# Reading an antibody interface with a fungal inhibitor I9 domain

The starting design is an antibody Fv set against an inhibitor I9 domain-containing protein from Fungi incertae sedis. Its heavy chain covers a target helix and reaches a neighbouring strand, which the light chain also meets. Every structure and binding outcome here comes from computation rather than experiment.

Target: MSAKTGSYIVVFKPDTPDHVIEKAAKDVEASGGKIGHRYDSTMKGFSATVPDQVITTFQAHENLDYIEADGEVTAYAKSVGIGK

Starting design: VH: QVQLLESGGKLVKPGGSLRLSCAASGFDDDGYAMIWIRQAPGKGLEWISYIFVYNGLTIYADSLMGRFTISRDNAKNSLYLQMNSLRTEDTAVYYCARADYKIHSKGLLTGRIDHWGQGTLVTVSS VL: DIVMTQSPLSLPVTPGEPASISCRSSQSLQNSRGYSLLEWYLQKPGQSPQLLIYLASDRASGVPDRFSGSGSGTDFTLKISRVEAEDAGVYYCMQNYRFPLTFGGGTKVEIK

Backbone model:
């Protein structure tokens, strides 16, 4: 099976502690992914470029809200993360 | 063509152990999870565990109190369920299944249990 | 654990008539994207379960359009617009929102 990378937005449930999100981001990096944006309290999550197979395993995360696969970061995700 | 074939179900005494196998074929990549689900005779369905094909990440129904262990042999594309300390309430048909994670038309990544094996019967009785 | 409650437990149906099955969850299954992670399965007599509906309303491949799912949050319905003899079996809802994954108790559809 060939690994293919994609761009993803990973969003966690609103009640997710920040340390859980940070660990998830580190797990992406440890698996060969690259974090794009780390979102703040208005959107619990991050964007990442990562192998497709790696990101599917995040569906098992108990705090996951959704994963959106996109070649472009959505306007919504960018607007909530623009605090930088 | 996806195929899932369970084996290893038999009669076992309470307190015993048993290892179930599921031979899988027809997977086109490793972006899937494999699943054990059981059904007691005349009863409903109960999820037992997930394992992700890519990296072996496992999740269990905690109600099983650590008595069951899911594992995979990637080279053989085989799924296993090690069952220890068996009880009469563990009597069930055990299904092997696949969770397929596909991108929905709006870009959402979703999973669904899209293939099930025929099941293997485990009977726990004195 | 999220408790899934189905009704009715048994549903006798005359061929050609509609059928409706209810599923209720003890917690919302809706993610912040607006999708409810609720699936419907059919287990025909002597067979393993098969997927009918996912994301509350999306039909799985090969599932006839007489099957439709609706609802969101905590209340869900599976409808069969015109029941056929091959539709007999036990229907289960399942939530795929939080682990452990949990199924409803089932609704047995019987053809009269």
């Amino acid at each position: 099976m060939s690994a293919k990378t994609g761009s993803y937005i990973v969003v966690f449930k609103p009640d997710t502690p920040d340390h859980v999100i940070e660990k998830a981001a580190k797990d992406v990096e440890a698996s060969g992914g690259k974090i794009g944006h780390r979102y703040d309290s208005t959107m619990k999550g991050f964007s990442a470029t990562v192998p497709d197979q790696v990101i599917t395993t995040f569906q098992a995360h108990e705090n996951l809200d959704y994963i959106e696969a996109d070649g472009e970061v959505t306007a919504y995700a960018k607007s909530v993360g623009i605090g930088k | 063509q996806v195929q899932l074939l369970e084996s290893g179900g038999k009669l076992v005494k309470p307190g015993g152990s048993l290892r179930l196998s599921c031979a899988a074929s027809g997977f086109d990549d490793d972006g899937y999870a494999m699943i054990w689900i059981r059904q007691a005779p005349g009863k409903g369905l109960e999820w037992i565990s997930y394992i992700f094909v890519y990296n072996g990440l496992t999740i269990y129904a905690d109600s099983l109190m650590g008595r069951f262990t899911i594992s995979r042999d990637n080279a053989k594309n085989s799924l296993y369920l090690q069952m220890n300390s068996l009880r009469t309430e563990d009597t069930a048909v055990y299904y092997c299944a696949r969770a397929d994670y596909k991108i929905h038309s709006k870009g959402l990544l979703t999973g669904r249990i899209d293939h099930w094996g025929q099941g293997t019967l485990v009977t726990v009785s004195s | 654990d999220i408790v899934m409650t189905q009704s009715p437990l048994s549903l006798p149906v005359t061929p050609g008539e509609p059928a409706s099955i209810s599923c209720r969850s003890s917690q919302s299954l809706q993610n912040s994207r607006g999708y409810s992670l609720l699936e419907w399965y059919l287990q025909k007599p002597g067979q393993s379960p098969q997927l009918l509906i996912y994301l509350a309303s999306d039909r799985a491949s090969g599932v006839p359009d007489r099957f439709s799912g609706s609802g969101s949050g905590t209340d869900f319905t599976l409808k069969i617009s015109r029941v056929e003899a091959e539709d007999a079996g036990v229907y289960y809802c399942m939530q795929n929102y939080r682990f452990p994954l949990t199924f409803g108790g089932g609704t047995k559809v019987e053809i009269k």

The prefixes H: and L: mark the binder's heavy and light chains, and unprefixed residues belong to the target. Numbering is sequential along each chain.

On the helix, H:Asp30 hydrogen-bonds to Gln53, and H:Tyr54 rests against Gln53 and Val54. H:Phe52 covers Thr56, Thr57 and Ala60, while H:Tyr101 meets Thr56 and Gln59. On the strand, H:Gly107 and H:Leu109 pair backbone to backbone with Ala69 and Ile67. L:Ser32 hydrogen-bonds to Asp65, and L:Arg33 forms a salt bridge with Glu68.

## H:tyrosine 54 to arginine and H:tyrosine 101 to tryptophan

After these replacements, is the binder predicted to bind more or less avidly? Far less avidly than the start, it seems.

Both tyrosines lie against uncharged helix residues. Arginine brings a charge and tryptophan a larger ring, so either could disturb the fit. This design cannot be placed reliably on the target, which leaves the cause open.

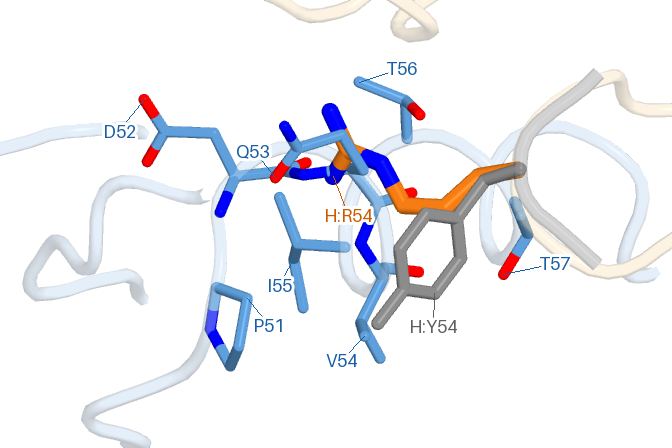
H:tyrosine 54 to arginine, overlaid on the earlier pose near Gln53 and Val54, with the old side chain gray, the new one orange and the target blue. Only one of the repeated predictions is pictured each time, with dashes for its possible hydrogen bonds; some don't hold up in repeat predictions, and the text doesn't count them.

## L:arginine 33 to tryptophan

Suppose this tryptophan were present: would we expect a poorer binder? Yes, a much poorer one.

L:Arg33 lies along Tyr66 and Glu68 and pairs with the glutamate's charge. Tryptophan cannot form that salt bridge, a plausible reason why no dependable pose emerges.

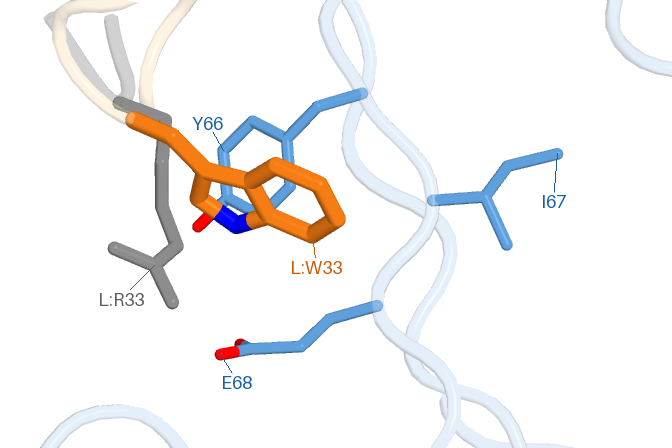
L:arginine 33 to tryptophan, overlaid on the earlier pose beside Tyr66, Ile67 and Glu68.

## H:leucine 109 to valine and L:tyrosine 97 to tryptophan

What is the computed verdict on this pair? Strongly detrimental.

H:Leu109 nestles among Ile55, Thr56, Gln59 and Ile67, spanning helix and strand, while L:Tyr97 leans on Lys13. The shorter valine may fail to fill the leucine's space, but the new arrangement is uncertain and the tryptophan could also be responsible.

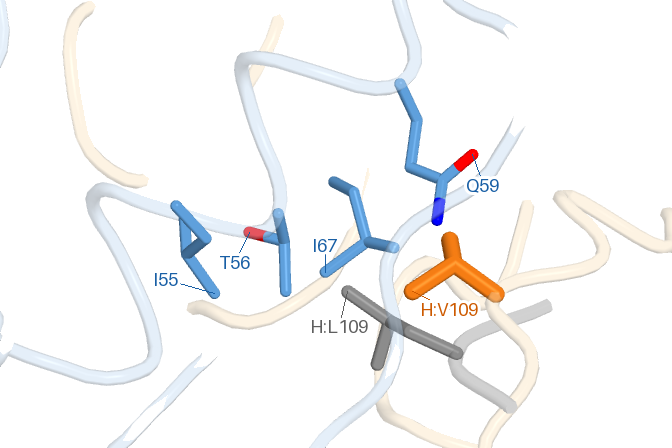
H:leucine 109 to valine, overlaid on the earlier pose among Ile55, Thr56, Gln59 and Ile67.

## H:tyrosine 101 to glycine and L:asparagine 31 to aspartate

If we make these replacements, do we lose predicted affinity? Yes, it falls.

Without the ring, H:Gly101 only grazes Thr56 and Gln59. Where the neutral L:Asn31 touches Asp65, aspartate puts two negative charges together. New contacts appear, including a hydrogen bond from H:Tyr50 to Gln59, but H:Gly107 loses its bond to Ala69 and H:Leu108 leaves Tyr66. Lost packing and repulsion may both contribute.

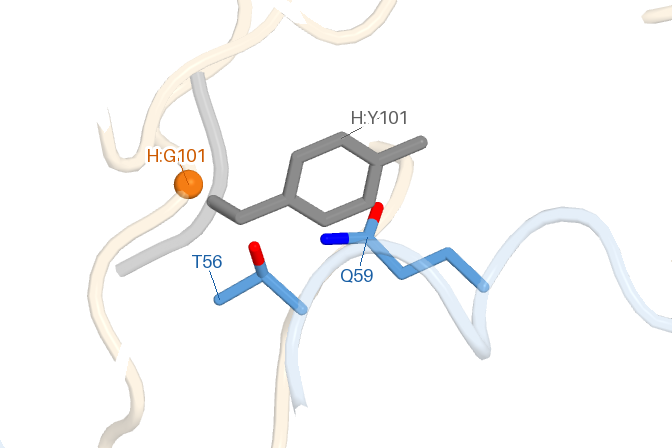
H:tyrosine 101 to glycine, beside Thr56 and Gln59.

## L:asparagine 31 to tyrosine

If our budget covers only designs expected to bind better, does this one qualify? It doesn't; predicted binding drops sharply.

L:Asn31 sits against Asp65, next to the hydrogen bonds made by L:Ser32. A bulky ring may crowd this polar spot, though there is no trustworthy pose to confirm it.

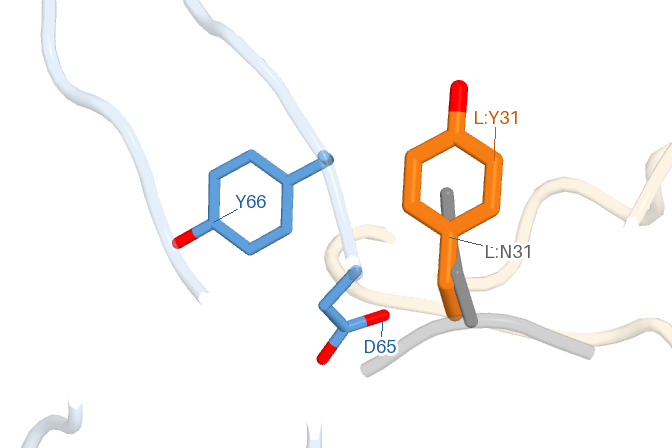
L:asparagine 31 to tyrosine, overlaid on the earlier pose near Asp65 and Tyr66.

## H:glycine 107 to aspartate and L:serine 32 to valine

Should this design count as a predicted gain of binding? No, it loses heavily.

H:Gly107 bonds to the backbone of Ala69, and L:Ser32 holds Asp65 through both backbone and side chain. Valine has no hydroxyl to offer, and aspartate adds bulk and charge. Both ends of the strand contact may suffer, and the design finds no convincing placement.

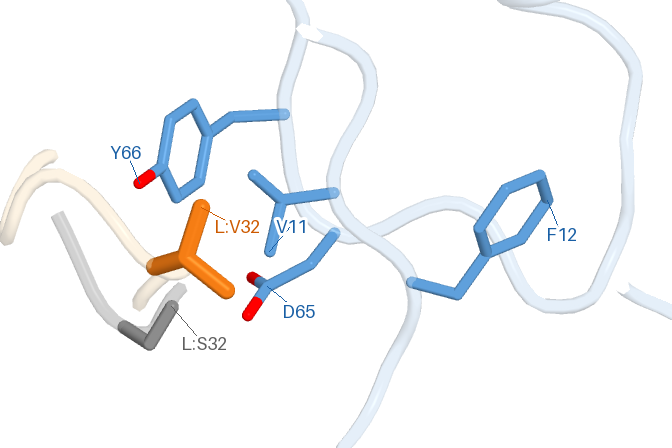
L:serine 32 to valine, overlaid on the earlier pose near Val11, Phe12, Asp65 and Tyr66.

## H:tyrosine 54 to tryptophan and H:asparagine 55 to tyrosine

With these two rings, does the modelled binder hold the target more or less avidly? Less avidly, it seems.

H:Tyr54 covers Gln53 and Val54, whereas H:Asn55 merely brushes Thr57. Larger side chains may be hard to accommodate against the helix, but their positions are too uncertain to tell.

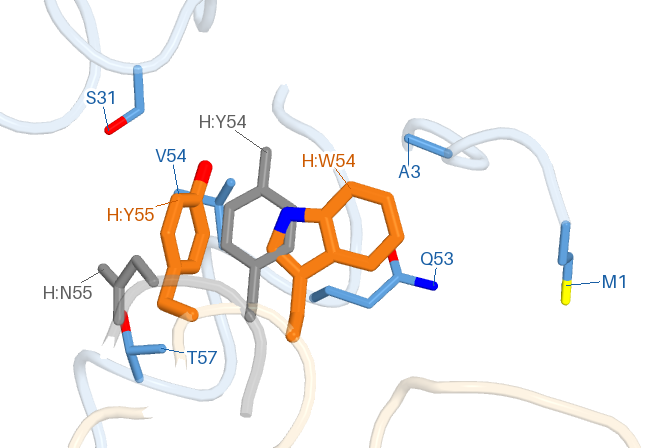
H:tyrosine 54 to tryptophan and H:asparagine 55 to tyrosine, near Gln53, Val54 and Thr57.

## H:glycine 107 to serine

Suppose serine stood here: would the prediction be for a poorer binder? Yes, a far poorer one, so the start remains the best design so far.

This time the glycine changes alone, and even a small side chain leaves no reliable pose. Pairing with Ala69 may require a backbone shape or a close approach that glycine allows most easily. That would also fit the earlier aspartate result.

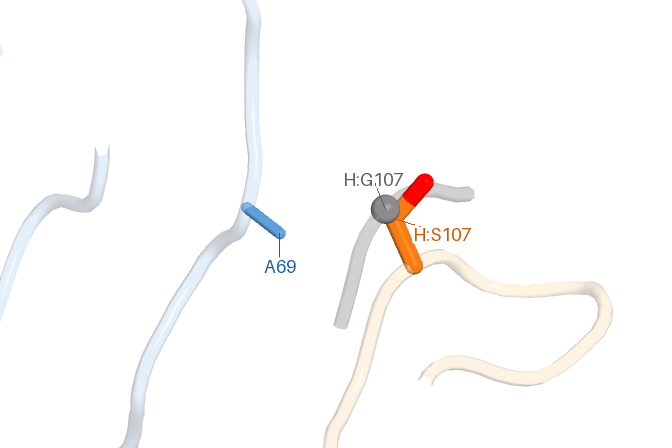
H:glycine 107 to serine, overlaid on the earlier pose beside Ala69.

## H:alanine 99 to asparagine and H:tyrosine 101 to phenylalanine

What verdict does the prediction give here? Beneficial, and both replacements carry forward in the best design so far.

H:Phe101 keeps the ring against Thr56 and Gln59, so the hydroxyl appears dispensable. Neither H:Ala99 nor H:Asn99 makes lasting contact with the target. Elsewhere, H:Leu109 slips off Ile55, and L:Tyr97 and L:Arg98 stop resting on Lys13. These contacts do not explain the gain, and neither replacement can claim it alone.

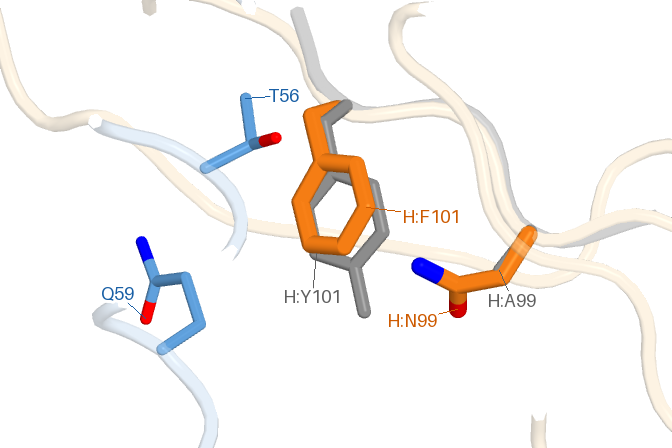
H:tyrosine 101 to phenylalanine and H:alanine 99 to asparagine, with Thr56 and Gln59 drawn and the old binder overlaid on the new pose.

## H:tyrosine 54 to glutamine

If we put glutamine here, does computed affinity suffer? Yes, it falls far below that of the best design so far.

Glutamine still touches Gln53 but trades Val54 for Thr57, and H:Asp30 loses its hydrogen bond to Gln53. Light-chain packing against Lys13 returns without rescuing the design. Together with the arginine and tryptophan designs, this suggests that a ring of tyrosine's size suits the surface around Val54.

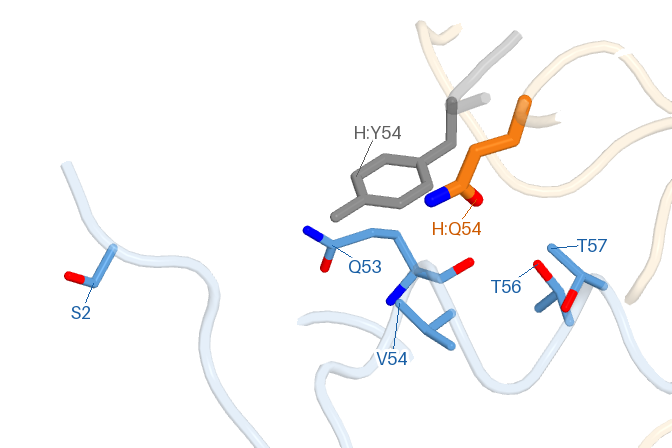
H:tyrosine 54 to glutamine, near Gln53, Val54, Thr56 and Thr57.

## H:lysine 106 to serine

On a budget reserved for improvements, does this replacement qualify? It qualifies; predicted binding goes up, and the serine joins the best design so far.

The lysine only skims Glu68, and serine has no steady target partner. L:Arg33 packs less closely against Glu68 but keeps its salt bridge. Shedding a long, charged side chain may suit the loop, although the contacts offer no clear explanation.

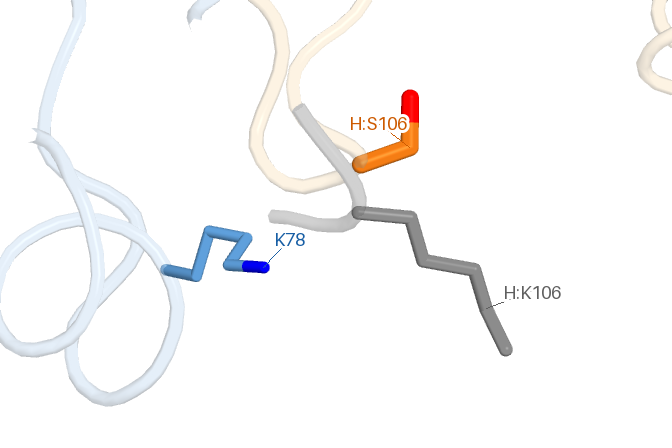
H:lysine 106 to serine, shown with the target's Lys78.

## H:glycine 111 to phenylalanine

Should this be considered a gain-of-binding design? No, it is predicted to lose a great deal.

The glycine makes no lasting target contact, whereas phenylalanine reaches Thr56 and Gln59. However, H:Phe101 loses Gln59, H:Leu109 loses Thr56, and the H:Asp30 bond to Gln53 breaks. Despite some fresh contacts elsewhere, the new ring appears to displace residues already serving the helix.

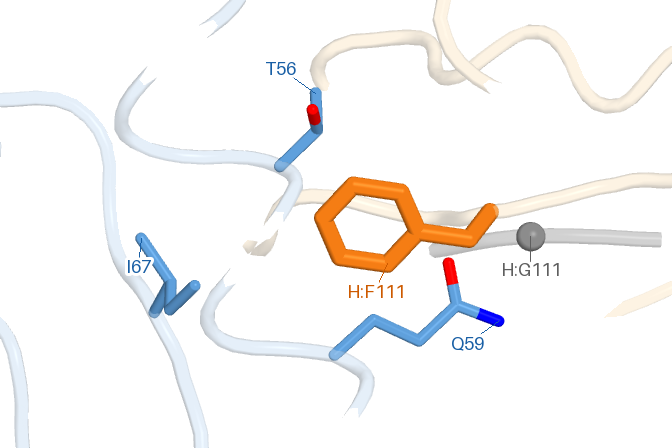
H:glycine 111 to phenylalanine, near Thr56, Gln59 and Ile67.

## H:glycine 31 to alanine and H:phenylalanine 52 to leucine

After this pair, should we expect more or less avid binding? Less avid, it seems.

H:Leu52 retains Thr56 and Thr57 but misses Ala60, which the phenylalanine reaches. H:Gly31 brushes Gln53 and Thr56, and alanine brushes only Thr56. Although H:Tyr50 picks up Ala60, H:Leu109 loses Thr56. The broad ring may cover the helix better, but the alanine's effect cannot be separated out.

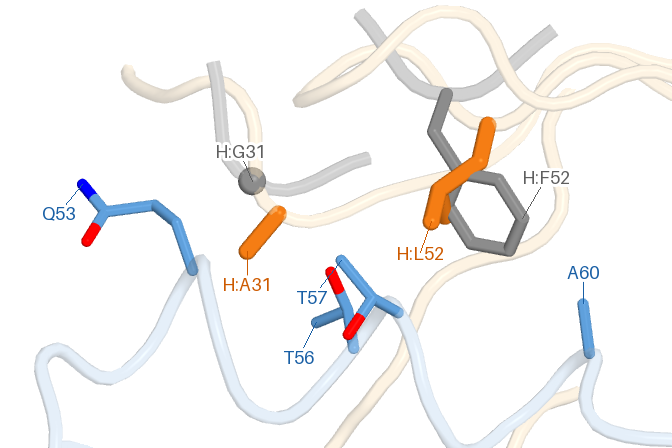
H:phenylalanine 52 to leucine and H:glycine 31 to alanine, near Gln53, Thr56, Thr57 and Ala60.

## H:glycine 111 to phenylalanine and H:arginine 112 to leucine

Suppose both were present: would the modelled binder be poorer? No, about as good as the best design so far, which stays unchanged.

H:Phe111 again meets Thr56 and Gln59 at the cost of the same contacts. Now the backbone of H:Gly31 bonds to Gln53, and H:Tyr32 settles against Asp52 and Gln53. Compared with phenylalanine alone, adding the leucine offsets the penalty. It probably acts indirectly, since neither H:Arg112 nor H:Leu112 steadily touches the target.

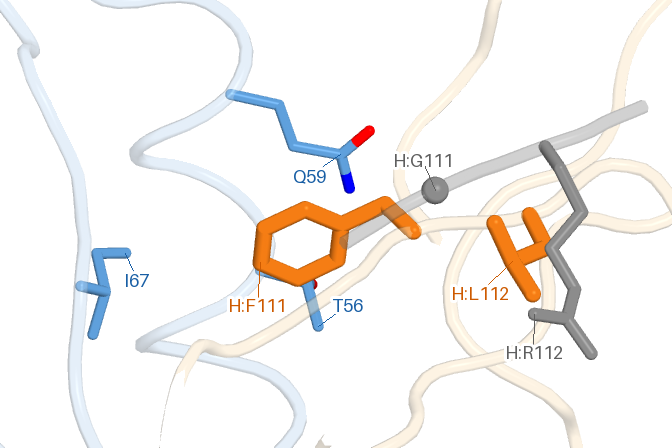
H:glycine 111 to phenylalanine and H:arginine 112 to leucine, shown with Thr56, Gln59 and Ile67.

## H:glycine 31 to alanine and H:glycine 111 to phenylalanine

And the computed verdict on this combination? Detrimental.

The binder shifts on the target. H:Ala31 loses the glycine's light touch on Gln53 and Thr56, and H:Phe111 only just reaches Gln59. H:Asp30, H:Phe101 and H:Leu109 again give up helix contacts, and new ones, such as H:Phe101 against Tyr8, apparently do not compensate.

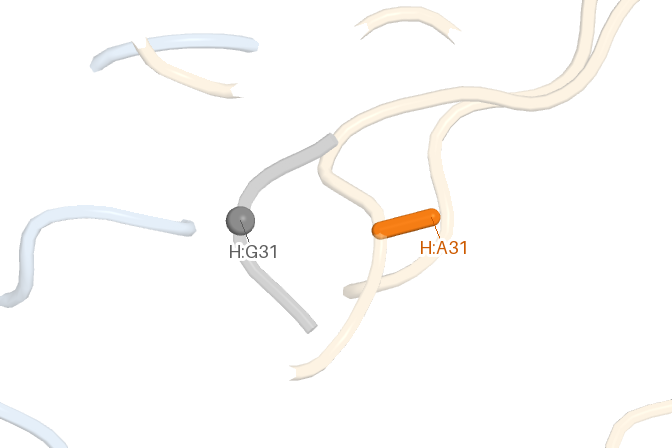
H:glycine 31 to alanine, with the old binder overlaid on the new pose and no target residue near enough to draw.

## The resulting design

The best design overall carries H:alanine 99 to asparagine, H:tyrosine 101 to phenylalanine and H:lysine 106 to serine. It is predicted to bind far better than the start, with moderate confidence in the modelled interface.

Final design: VH: QVQLLESGGKLVKPGGSLRLSCAASGFDDDGYAMIWIRQAPGKGLEWISYIFVYNGLTIYADSLMGRFTISRDNAKNSLYLQMNSLRTEDTAVYYCARNDFKIHSSGLLTGRIDHWGQGTLVTVSS VL: DIVMTQSPLSLPVTPGEPASISCRSSQSLQNSRGYSLLEWYLQKPGQSPQLLIYLASDRASGVPDRFSGSGSGTDFTLKISRVEAEDAGVYYCMQNYRFPLTFGGGTKVEIK

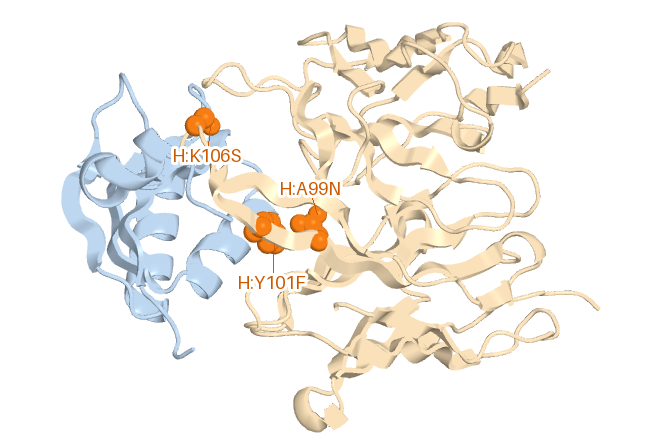
The whole final complex, with the target pale blue, the binder pale orange and the side chains that differ from the start as orange spheres.

## What this target wants from a binder

Along the helix, the predictions favor single aromatic rings at H:Phe52, H:Tyr54 and H:Phe101, with H:Asp30 hydrogen-bonding to Gln53. The evidence is most direct for H:Tyr54, the only one of these also replaced alone. H:Leu109 supplies a hydrophobic link between helix and strand.

Along the strand, they favor backbone pairing through H:Gly107 and H:Leu109, the small, neutral, polar L:Asn31 and L:Ser32 beside Asp65, and the positive L:Arg33 opposite Glu68. Away from direct contact, they prefer serine to lysine at H:106, and they support H:Asn99 as tested together with H:Phe101.

They argue against a side chain at H:107, bulk or negative charge beside Asp65, and loss of the salt bridge. Phenylalanine at H:111 at best breaks even, so any added contact should be weighed against those it displaces.